# Side-chain swaps in a minibinder against a DUF7054 protein

The target was a DUF7054 domain-containing protein from Arachis, possibly a single domain of it: MGGSVSSPGGSLKKSECGVGPTKMLLKVTVENSLGAIQVLMRPEDTVADLIKAVLSIYAYEKRRPPLKDTPPHSYDLHYSPFTLQSLNPNDKLKNLGSRNFFLCSRPPTF

The starting binder was a helical protein of 88 residues: NNNEYELSEDELAIIFDYVYEAGEKGKDIDEVFDEVKKELPKSPKVEKYLKKSKKAFKKGGIKAFKEFFKSNEIGYKIVELYEKILNQ

Computed backbone of the complex, before any changes:
Amino acid sequence: MGGSVSSPGGSLKKSECGVGPTKMLLKVTVENSLGAIQVLMRPEDTVADLIKAVLSIYAYEKRRPPLKDTPPHSYDLHYSPFTLQSLNPNDKLKNLGSRNFFLCSRPPTF
Amino acid sequence: NNNEYELSEDELAIIFDYVYEAGEKGKDIDEVFDEVKKELPKSPKVEKYLKKSKKAFKKGGIKAFKEFFKSNEIGYKIVELYEKILNQ
């Protein structure tokens, strides 16, 4: 343990804020699709941001089966295919405690 | 599984997220590995792995660390994927 002088105020100590990661490697399995999508995100990105990124990569890579033209808010993110509760779209990725997720569409409201 | 040395995919990804750019960004490697340790479960397997991987980094930088990290199949896939994404 490096011993340092503790001060109740005063000097600027910004160097310690730089040790955390700037990117997070995440793995998202898409319902009914082969192979997961893996993506680098920032810890400050949200669940909504991750959904958009995954859908964009899925389309760009021409993954099968093609997703229908549905908006990103029609999709839910879960911790796994076995977890009933979806994640809050506004939650930040750094706070989720997982690097593996499951993406599925909501059934349409008739 | 009786192989007590293997970390989970999540644990390995967390380690790599912290370390892959640490040398190029001029981060203090001791602080980086201390922070990684806080984010991982406290277990003898994790502590042993972090000690060995930190030693590899101190001896030969990111190249030696990657070589150690790639010694298992999950670690190999993580490194390969990171480099693929960053080359896009």
């Amino acid at each position: 343990m490096g011993g340092s002088v503790s001060s109740p105020g005063g000097s600027l100590k910004k160097s310690e804020c730089g040790v955390g990661p700037t990117k997070m490697l995440l793995k998202v399995t898409v319902e009914n699709s082969l192979g997961a999508i893996q993506v680098l995100m920032r810890p400050e990105d949200t669940v909504a941001d991750l959904i958009k990124a995954v859908l964009s990569i899925y389309a760009y890579e021409k993954r099968r089966p093609p997703l229908k033209d549905t908006p990103p808010h029609s999709y839910d993110l879960h911790y796994s295919p076995f977890t009933l509760q979806s994640l809050n779209p506004n939650d930040k990725l750094k706070n989720l405690g997982s690097r593996n997720f499951f993406l599925c569409s909501r059934p349409p409201t008739f | 599984n009786n192989n007590e040395y293997e970390l989970s995919e999540d644990e390995l990804a967390i380690i790599f997220d912290y370390v892959y750019e640490a040398g190029e960004k001029g981060k203090d490697i001791d602080e980086v590995f201390d922070e990684v340790k806080k984010e991982l479960p406290k277990s003898p397997k994790v502590e042993k792995y972090l000690k060995k991987s930190k030693k590899a980094f101190k001896k030969g930088g990111i190249k030696a660390f990657k070589e150690f990290f790639k010694s298992n199949e999950i670690g190999y896939k993580i490194v390969e994927l990171y480099e693929k994404i960053l080359n896009q």

The site on the target comprised a loop from Gly18 to Lys23, strands carrying Leu25, Lys27 and Gln38 to Leu40, and the nearby Arg99 and Asn100. The binder's first helix supplied several acidic groups, its second reached the target's Val19 and Arg99, and its fifth laid hydrophobic side chains over the target's Leu25 and Leu40.

All structures and outcomes here came from computer prediction, with no assay behind them. Each mutant was compared with the parent, the best design up to that point. Swapped residues always belong to the binder.

## Glu21 to Asp and Lys27 to Arg

Glu21 hydrogen-bonded to the target's Thr22, while the binder's Lys27 lay against the target's Gly18 and hydrogen-bonded to the Gly20 backbone. With both swaps in place, predicted binding fell. Asp21 gained contacts with the target's Pro21 and Thr22, but Arg27 only grazed its Val19, and the binder's Glu39 lost a salt bridge to the target's Arg99. Those losses may have outweighed the gains.

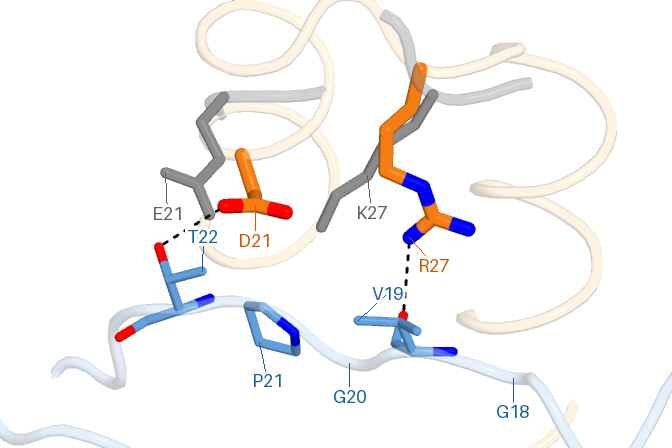
Lys27 to Arg and Glu21 to Asp beside target residues Gly18 to Thr22, with old side chains gray, new ones orange and the target's residues blue. In every panel, a dashed line is a polar contact in that particular model; a bond that most other predictions lack is treated as absent in the text.

## Ile78 to Asn

Ile78, in the fifth helix, only brushed the target's Leu25. Grafting Asn onto the parent greatly loosened its predicted grip. No reliable bound arrangement emerged. So light a contact hardly explains this; the polar amide may have disturbed hydrophobic packing that supported the helix.

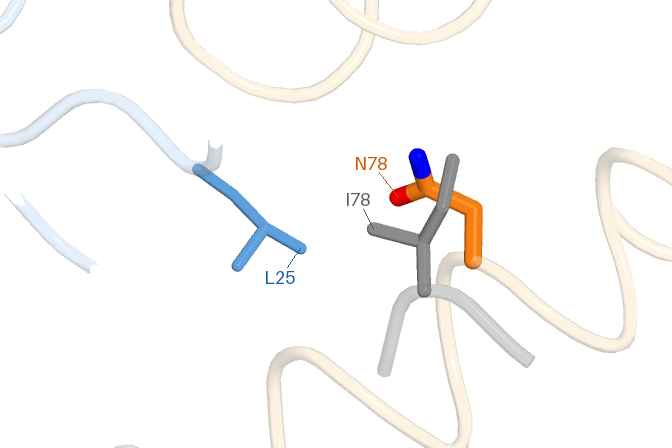
Ile78 to Asn near the target's Leu25.

## Glu9 to Asp and Tyr18 to Phe

Glu9 formed a salt bridge with the target's Lys27, and Tyr18 rested on its Gly20 and Pro21. Computed binding was far down against the parent, and the mutant could not be placed with confidence. A shortened acid, a missing hydroxyl or both could have been responsible.

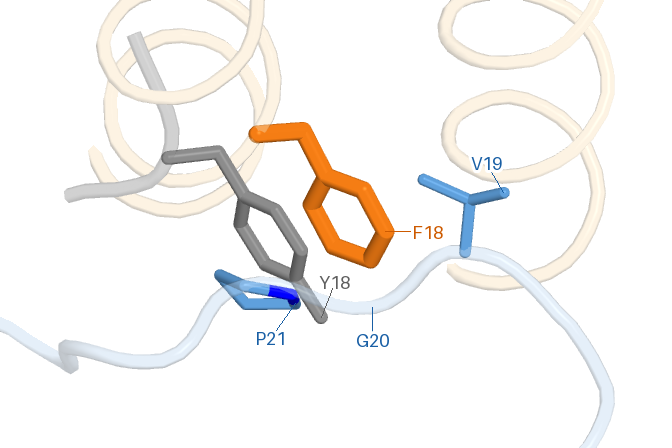
Tyr18 to Phe beside the target's Val19, Gly20 and Pro21.

## Lys77 to Glu and Ile85 to Leu

Lys77 had no lasting contact with the target, whereas Ile85 sat against its Leu40. With these swaps, predicted binding rose, and the mutant became the parent. Leu85 reached the target's Val39 as well as Leu40, so its different branching may have suited the strand better. Glu77 stayed clear of the target, although its contribution could not be excluded.

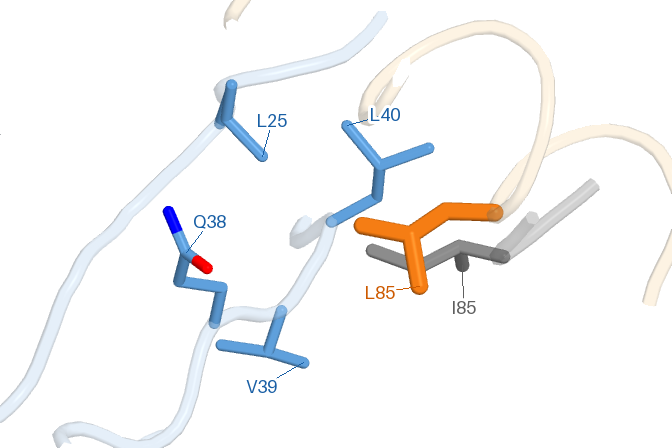
Ile85 to Leu among the target's Leu25, Gln38, Val39 and Leu40.

## Asp10 to Asn and Tyr82 to Asp

Asp10 hydrogen-bonded to the target's Asn100. Tyr82 covered the target's Leu25 and Leu40 and hydrogen-bonded to its Lys23 backbone. Introducing the pair greatly weakened the modelled grip and left the placement uncertain. Trading an aromatic ring for a small charged group beside leucines was plausibly costly, though neutralizing Asp10 may also have mattered.

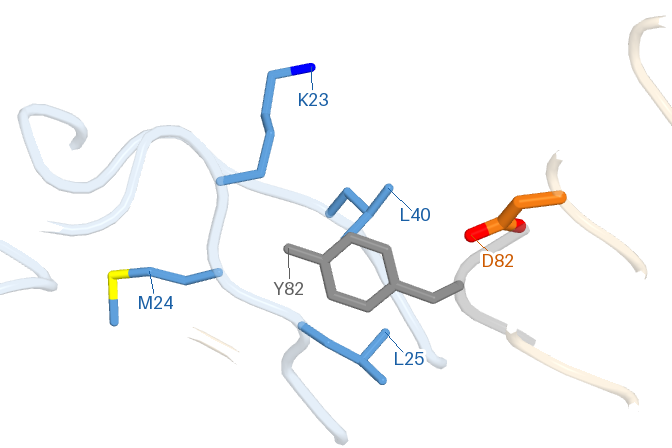
Tyr82 to Asp, laid onto the parent's pose, by the target's Lys23, Met24, Leu25 and Leu40.

## Glu9 to Asn and Lys25 to Tyr

Glu9 paired with the target's Lys27, and the binder's Lys25 skimmed the target's Thr22. Predicted binding dropped far below the parent's. Tyr25 remained marginal, Asn9 scarcely reached the target's lysine, and the binder's Val32 left the target's Val19. Loss of the salt bridge was a likely cause, which small packing gains elsewhere did not offset.

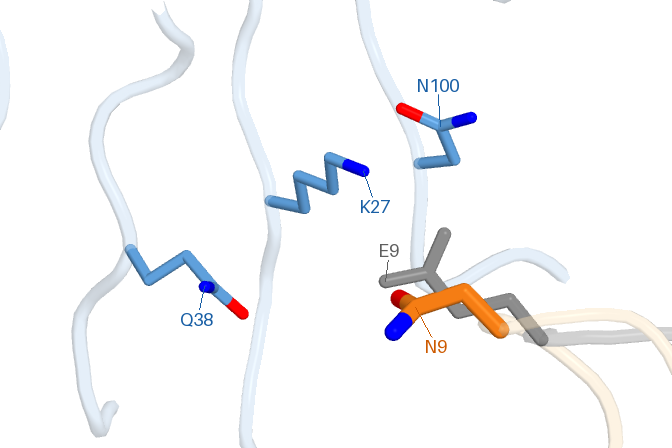
Glu9 to Asn near the target's Lys27, Gln38 and Asn100.

## Tyr18 to Leu and Leu81 to Arg

Tyr18 lay on the target's Gly20 and Pro21, and Leu81 on its Leu25 and Gln38. With both replaced, computed binding fell steeply, and no dependable complex was found. The mutant both lost a flat ring against the loop and brought a charge to a hydrophobic contact; either might have sufficed.

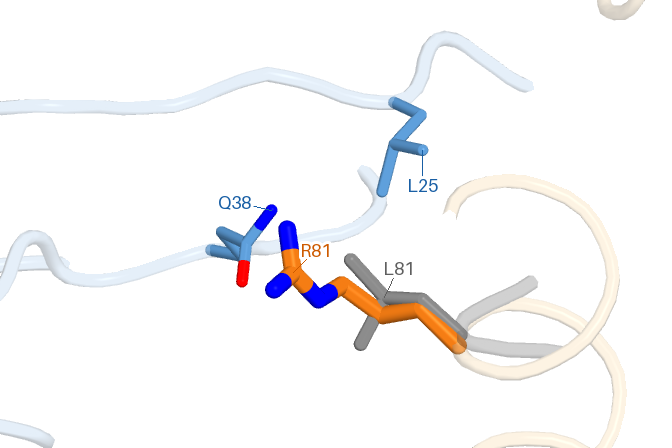
Leu81 to Arg, laid onto the parent's pose, by the target's Leu25 and Gln38.

## Glu9 to Arg

This swap reversed the charge facing the target's Lys27. It greatly loosened the parent's predicted grip, leaving no trustworthy pose. An attraction had presumably become a repulsion. Together with the Asp and Asn mutants, it suggested that the position needed both the charge and the reach of glutamate.

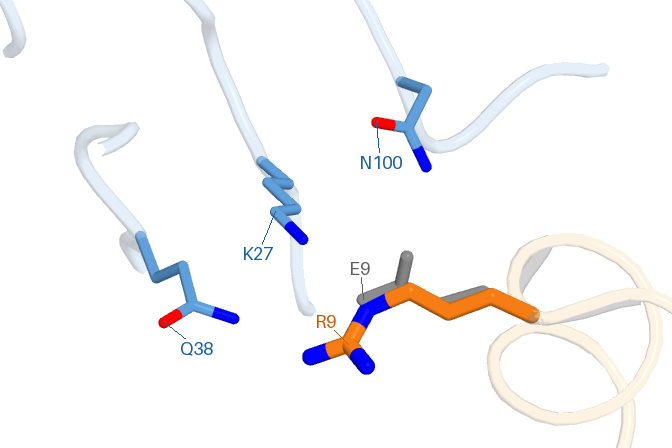
Glu9 to Arg, laid onto the parent's pose, near the target's Lys27, Gln38 and Asn100.

## Leu86 to Phe

Leu86 rested against the target's Leu40. Predicted binding was about level with the parent's, and the parent was retained. Phe86 made the same contact, so its larger ring apparently added nothing useful.

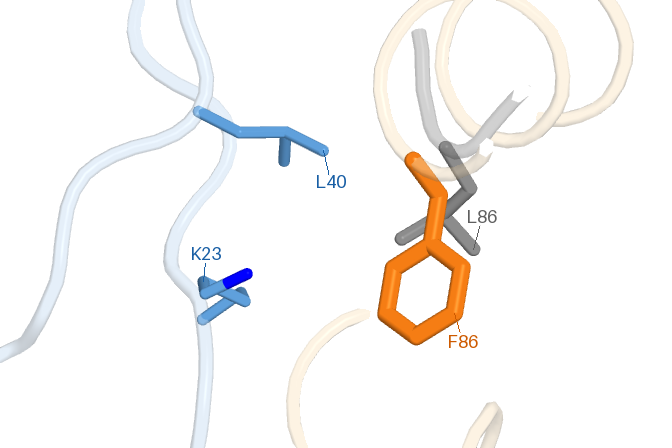
Leu86 to Phe near the target's Lys23 and Leu40.

## Ile78 to Trp and Leu86 to Phe

Ile78 lightly touched the target's Leu25, and Leu86 met its Leu40. With both enlarged, modelled binding fell sharply. Trp78 pressed on the target's Leu25 and Lys27, but Phe86 now only grazed the target, and the binder's Asp17 and Leu85 lost their packing on the target's Met24 and Val39, respectively. Since Phe86 alone had been tolerated, the bulky indole probably shifted the interface, despite creating new contacts.

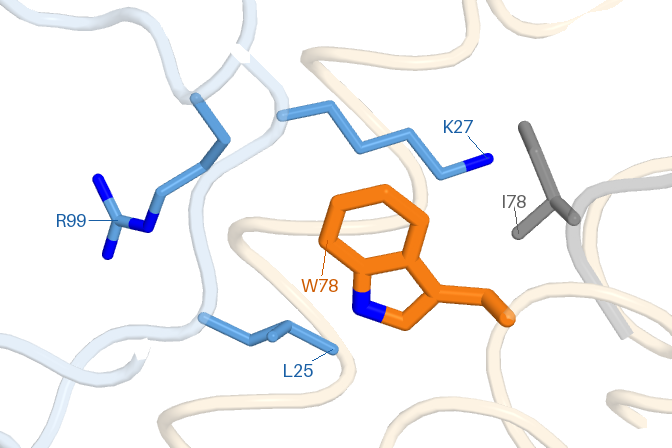
Ile78 to Trp by the target's Leu25, Lys27 and Arg99.

## Glu21 to Asp

Glu21, hydrogen-bonded to the target's Thr22, was now shortened on its own. The swap improved the predicted grip and was carried forward. Asp21 kept the same bond, so the contacts did not explain the gain, though a shorter side chain may lose less freedom on binding. The result cast suspicion on Arg27 in the first mutant.

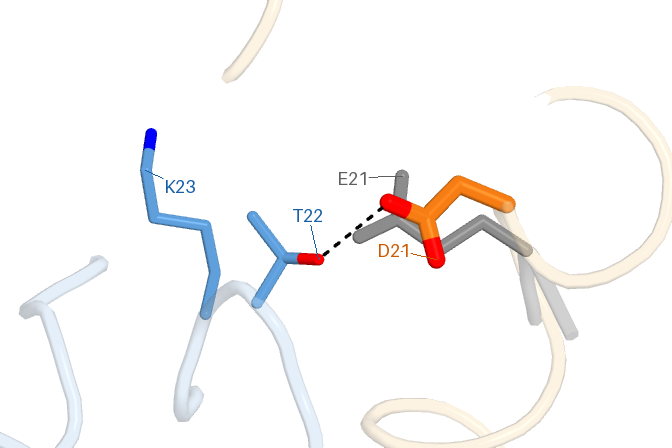
Glu21 to Asp beside the target's Thr22 and Lys23.

## Leu86 to Phe with Asp21 present

Leu86 still touched the target's Leu40 in the new parent. This time, computed binding was down with Phe. The contact persisted, giving no clear reason for the decline. A swap that had been neutral in one background was unfavorable in a nearly identical one.

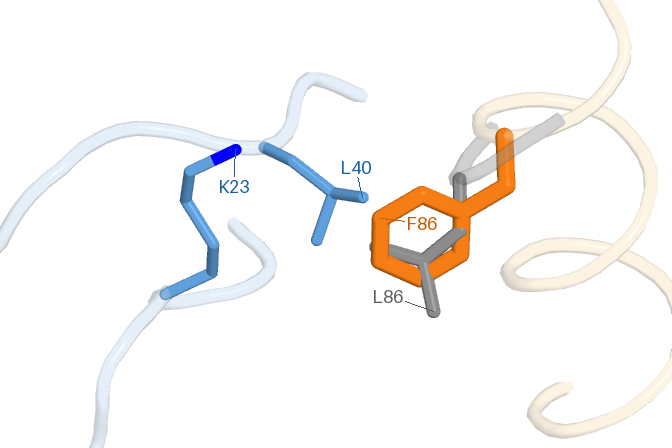
Leu86 to Phe alongside the target's Lys23 and Leu40.

## Tyr18 to Met and Tyr82 to Met

Tyr18 now spanned the target's Val19 to Pro21, while Tyr82 joined its Leu25, Leu40 and Lys23 backbone. With methionines in place, predicted binding fell heavily, and the binder had no convincing placement. Methionine is hydrophobic but lacks a ring and a hydroxyl, so hydrophobicity alone seemed insufficient at one or both positions.

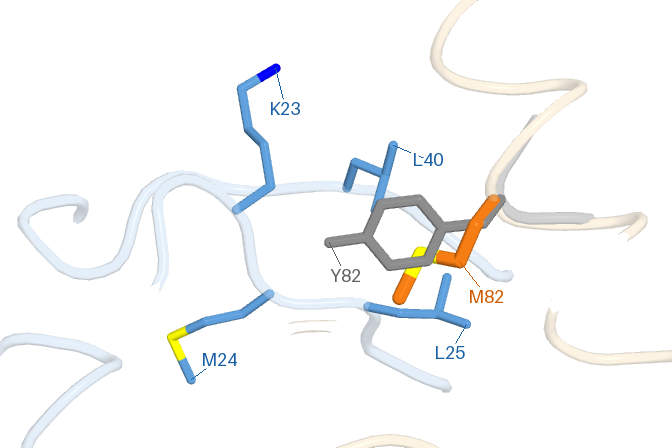
Tyr82 to Met, laid onto the parent's pose, by the target's Lys23, Met24, Leu25 and Leu40.

## Ala13 to Thr and Pro44 to Lys

Neither Ala13, in the first helix, nor Pro44, in the third, made persistent contact with the target. Grafting in the pair tightened the modelled grip, and this mutant became the parent. Thr13 nestled against the target's Leu25 and Arg99, plausibly filling space that alanine had left empty. Lys44 did not engage the target, but could have acted through the fold.

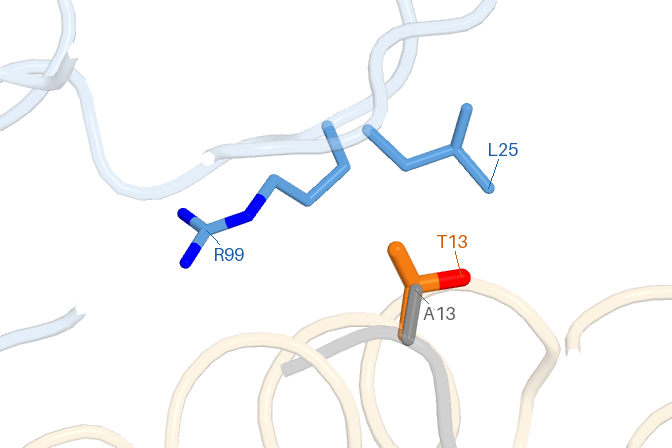
Ala13 to Thr by the target's Leu25 and Arg99.

## Gly23 to Ser and Lys27 to Arg

Gly23 made no regular target contact, and the binder's Lys27 hydrogen-bonded to the target's Gly20 backbone. Predicted binding was far down against the parent. Ser23 found no partner, and Arg27 merely brushed the target's Gly18. Some packing appeared elsewhere, but the binder's Tyr18 and Val32 left the target's Val19, and the Glu39 salt bridge to the target's Arg99 vanished again. Arginine seemed a poor substitute at this loop, though Ser23 may have added to the cost.

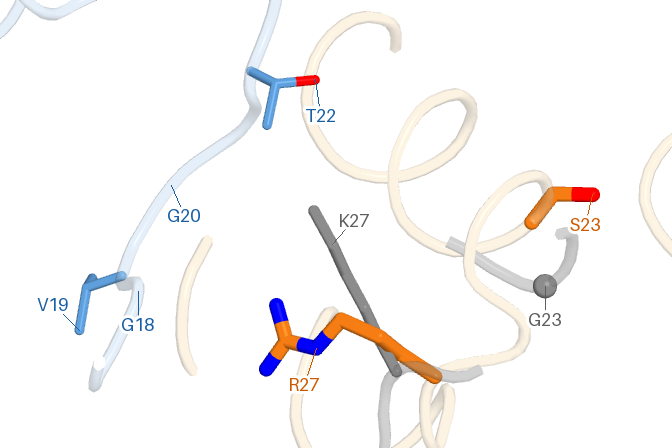
Lys27 to Arg and Gly23 to Ser near the target's Gly18, Val19, Gly20 and Thr22.

## Glu9 to Arg and Leu85 to His

Glu9 held the target's Lys27, and Leu85 covered its Val39 and Leu40. With these swaps, computed binding fell steeply, and no credible pose remained. Arg9 alone had done the same earlier, so little could be concluded about histidine.

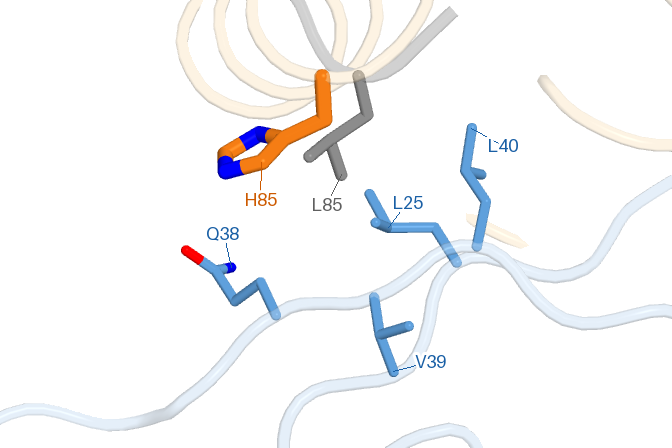
Leu85 to His, laid onto the parent's pose, among the target's Leu25, Gln38, Val39 and Leu40.

## Asp17 to Ser and Tyr18 to Leu

Asp17 touched the target's Met24, hydrogen-bonded to its Leu25 backbone and formed a salt bridge with its Arg99. Tyr18 lay along the target's Val19 to Pro21. Replacing both greatly loosened the predicted grip, and the complex could not be modelled reliably. Serine cannot form a salt bridge and leucine offers no flat face, so both losses may have contributed.

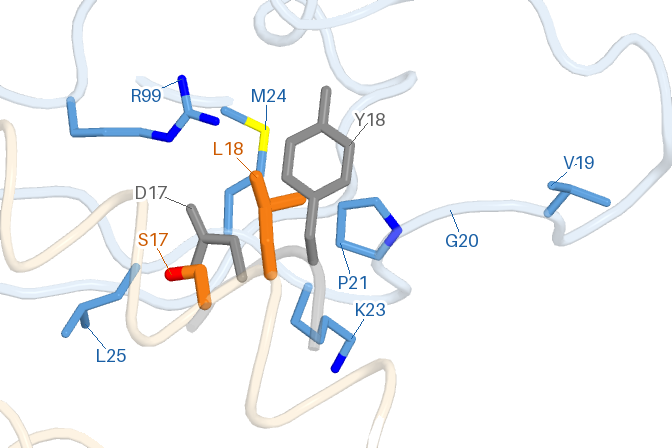
Asp17 to Ser and Tyr18 to Leu by the target's Val19 to Pro21, Lys23 to Leu25 and Arg99.

## The resulting design

The best design carried Ala13 to Thr, Glu21 to Asp, Pro44 to Lys, Lys77 to Glu and Ile85 to Leu. It was predicted to bind far better than the starting binder, with a confidently modelled interface.

Its sequence was: NNNEYELSEDELTIIFDYVYDAGEKGKDIDEVFDEVKKELPKSKKVEKYLKKSKKAFKKGGIKAFKEFFKSNEIGYEIVELYEKLLNQ

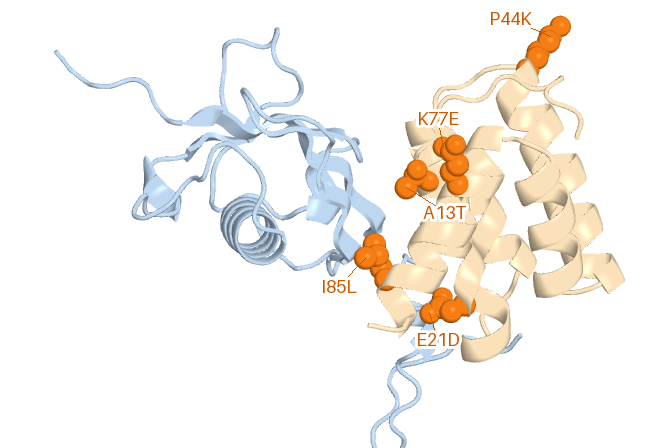
The whole final complex, with the target pale blue, the binder pale orange and side chains that differ from the start as orange spheres.

## What the target wants from a binder

The predictions favored acidic side chains facing the target's basic ones: Glu9 against the target's Lys27, and Asp17 and Glu39 against its Arg99, with Asp10 hydrogen-bonding to its Ser98 and Asn100. Along the target's loop, they favored the binder's Tyr18 over Val19 to Pro21, the short Asp21 at Thr22, and a lysine at binder position 27 for the Gly20 backbone.

Over the target's Leu25, Val39 and Leu40, the preferred design offered Tyr82 and leucines at 81, 85 and 86, with Thr13 reaching Leu25 and Ile78 close by. Evidence was most direct at binder positions 9, 21, 78 and 86, which were changed singly; the others were changed only in pairs or left untested.

The predictions argued against losing the glutamate at 9, replacing either interface tyrosine, putting arginine at 27, adding polar groups to the hydrophobic face of the fifth helix, and enlarging residues 78 or 86.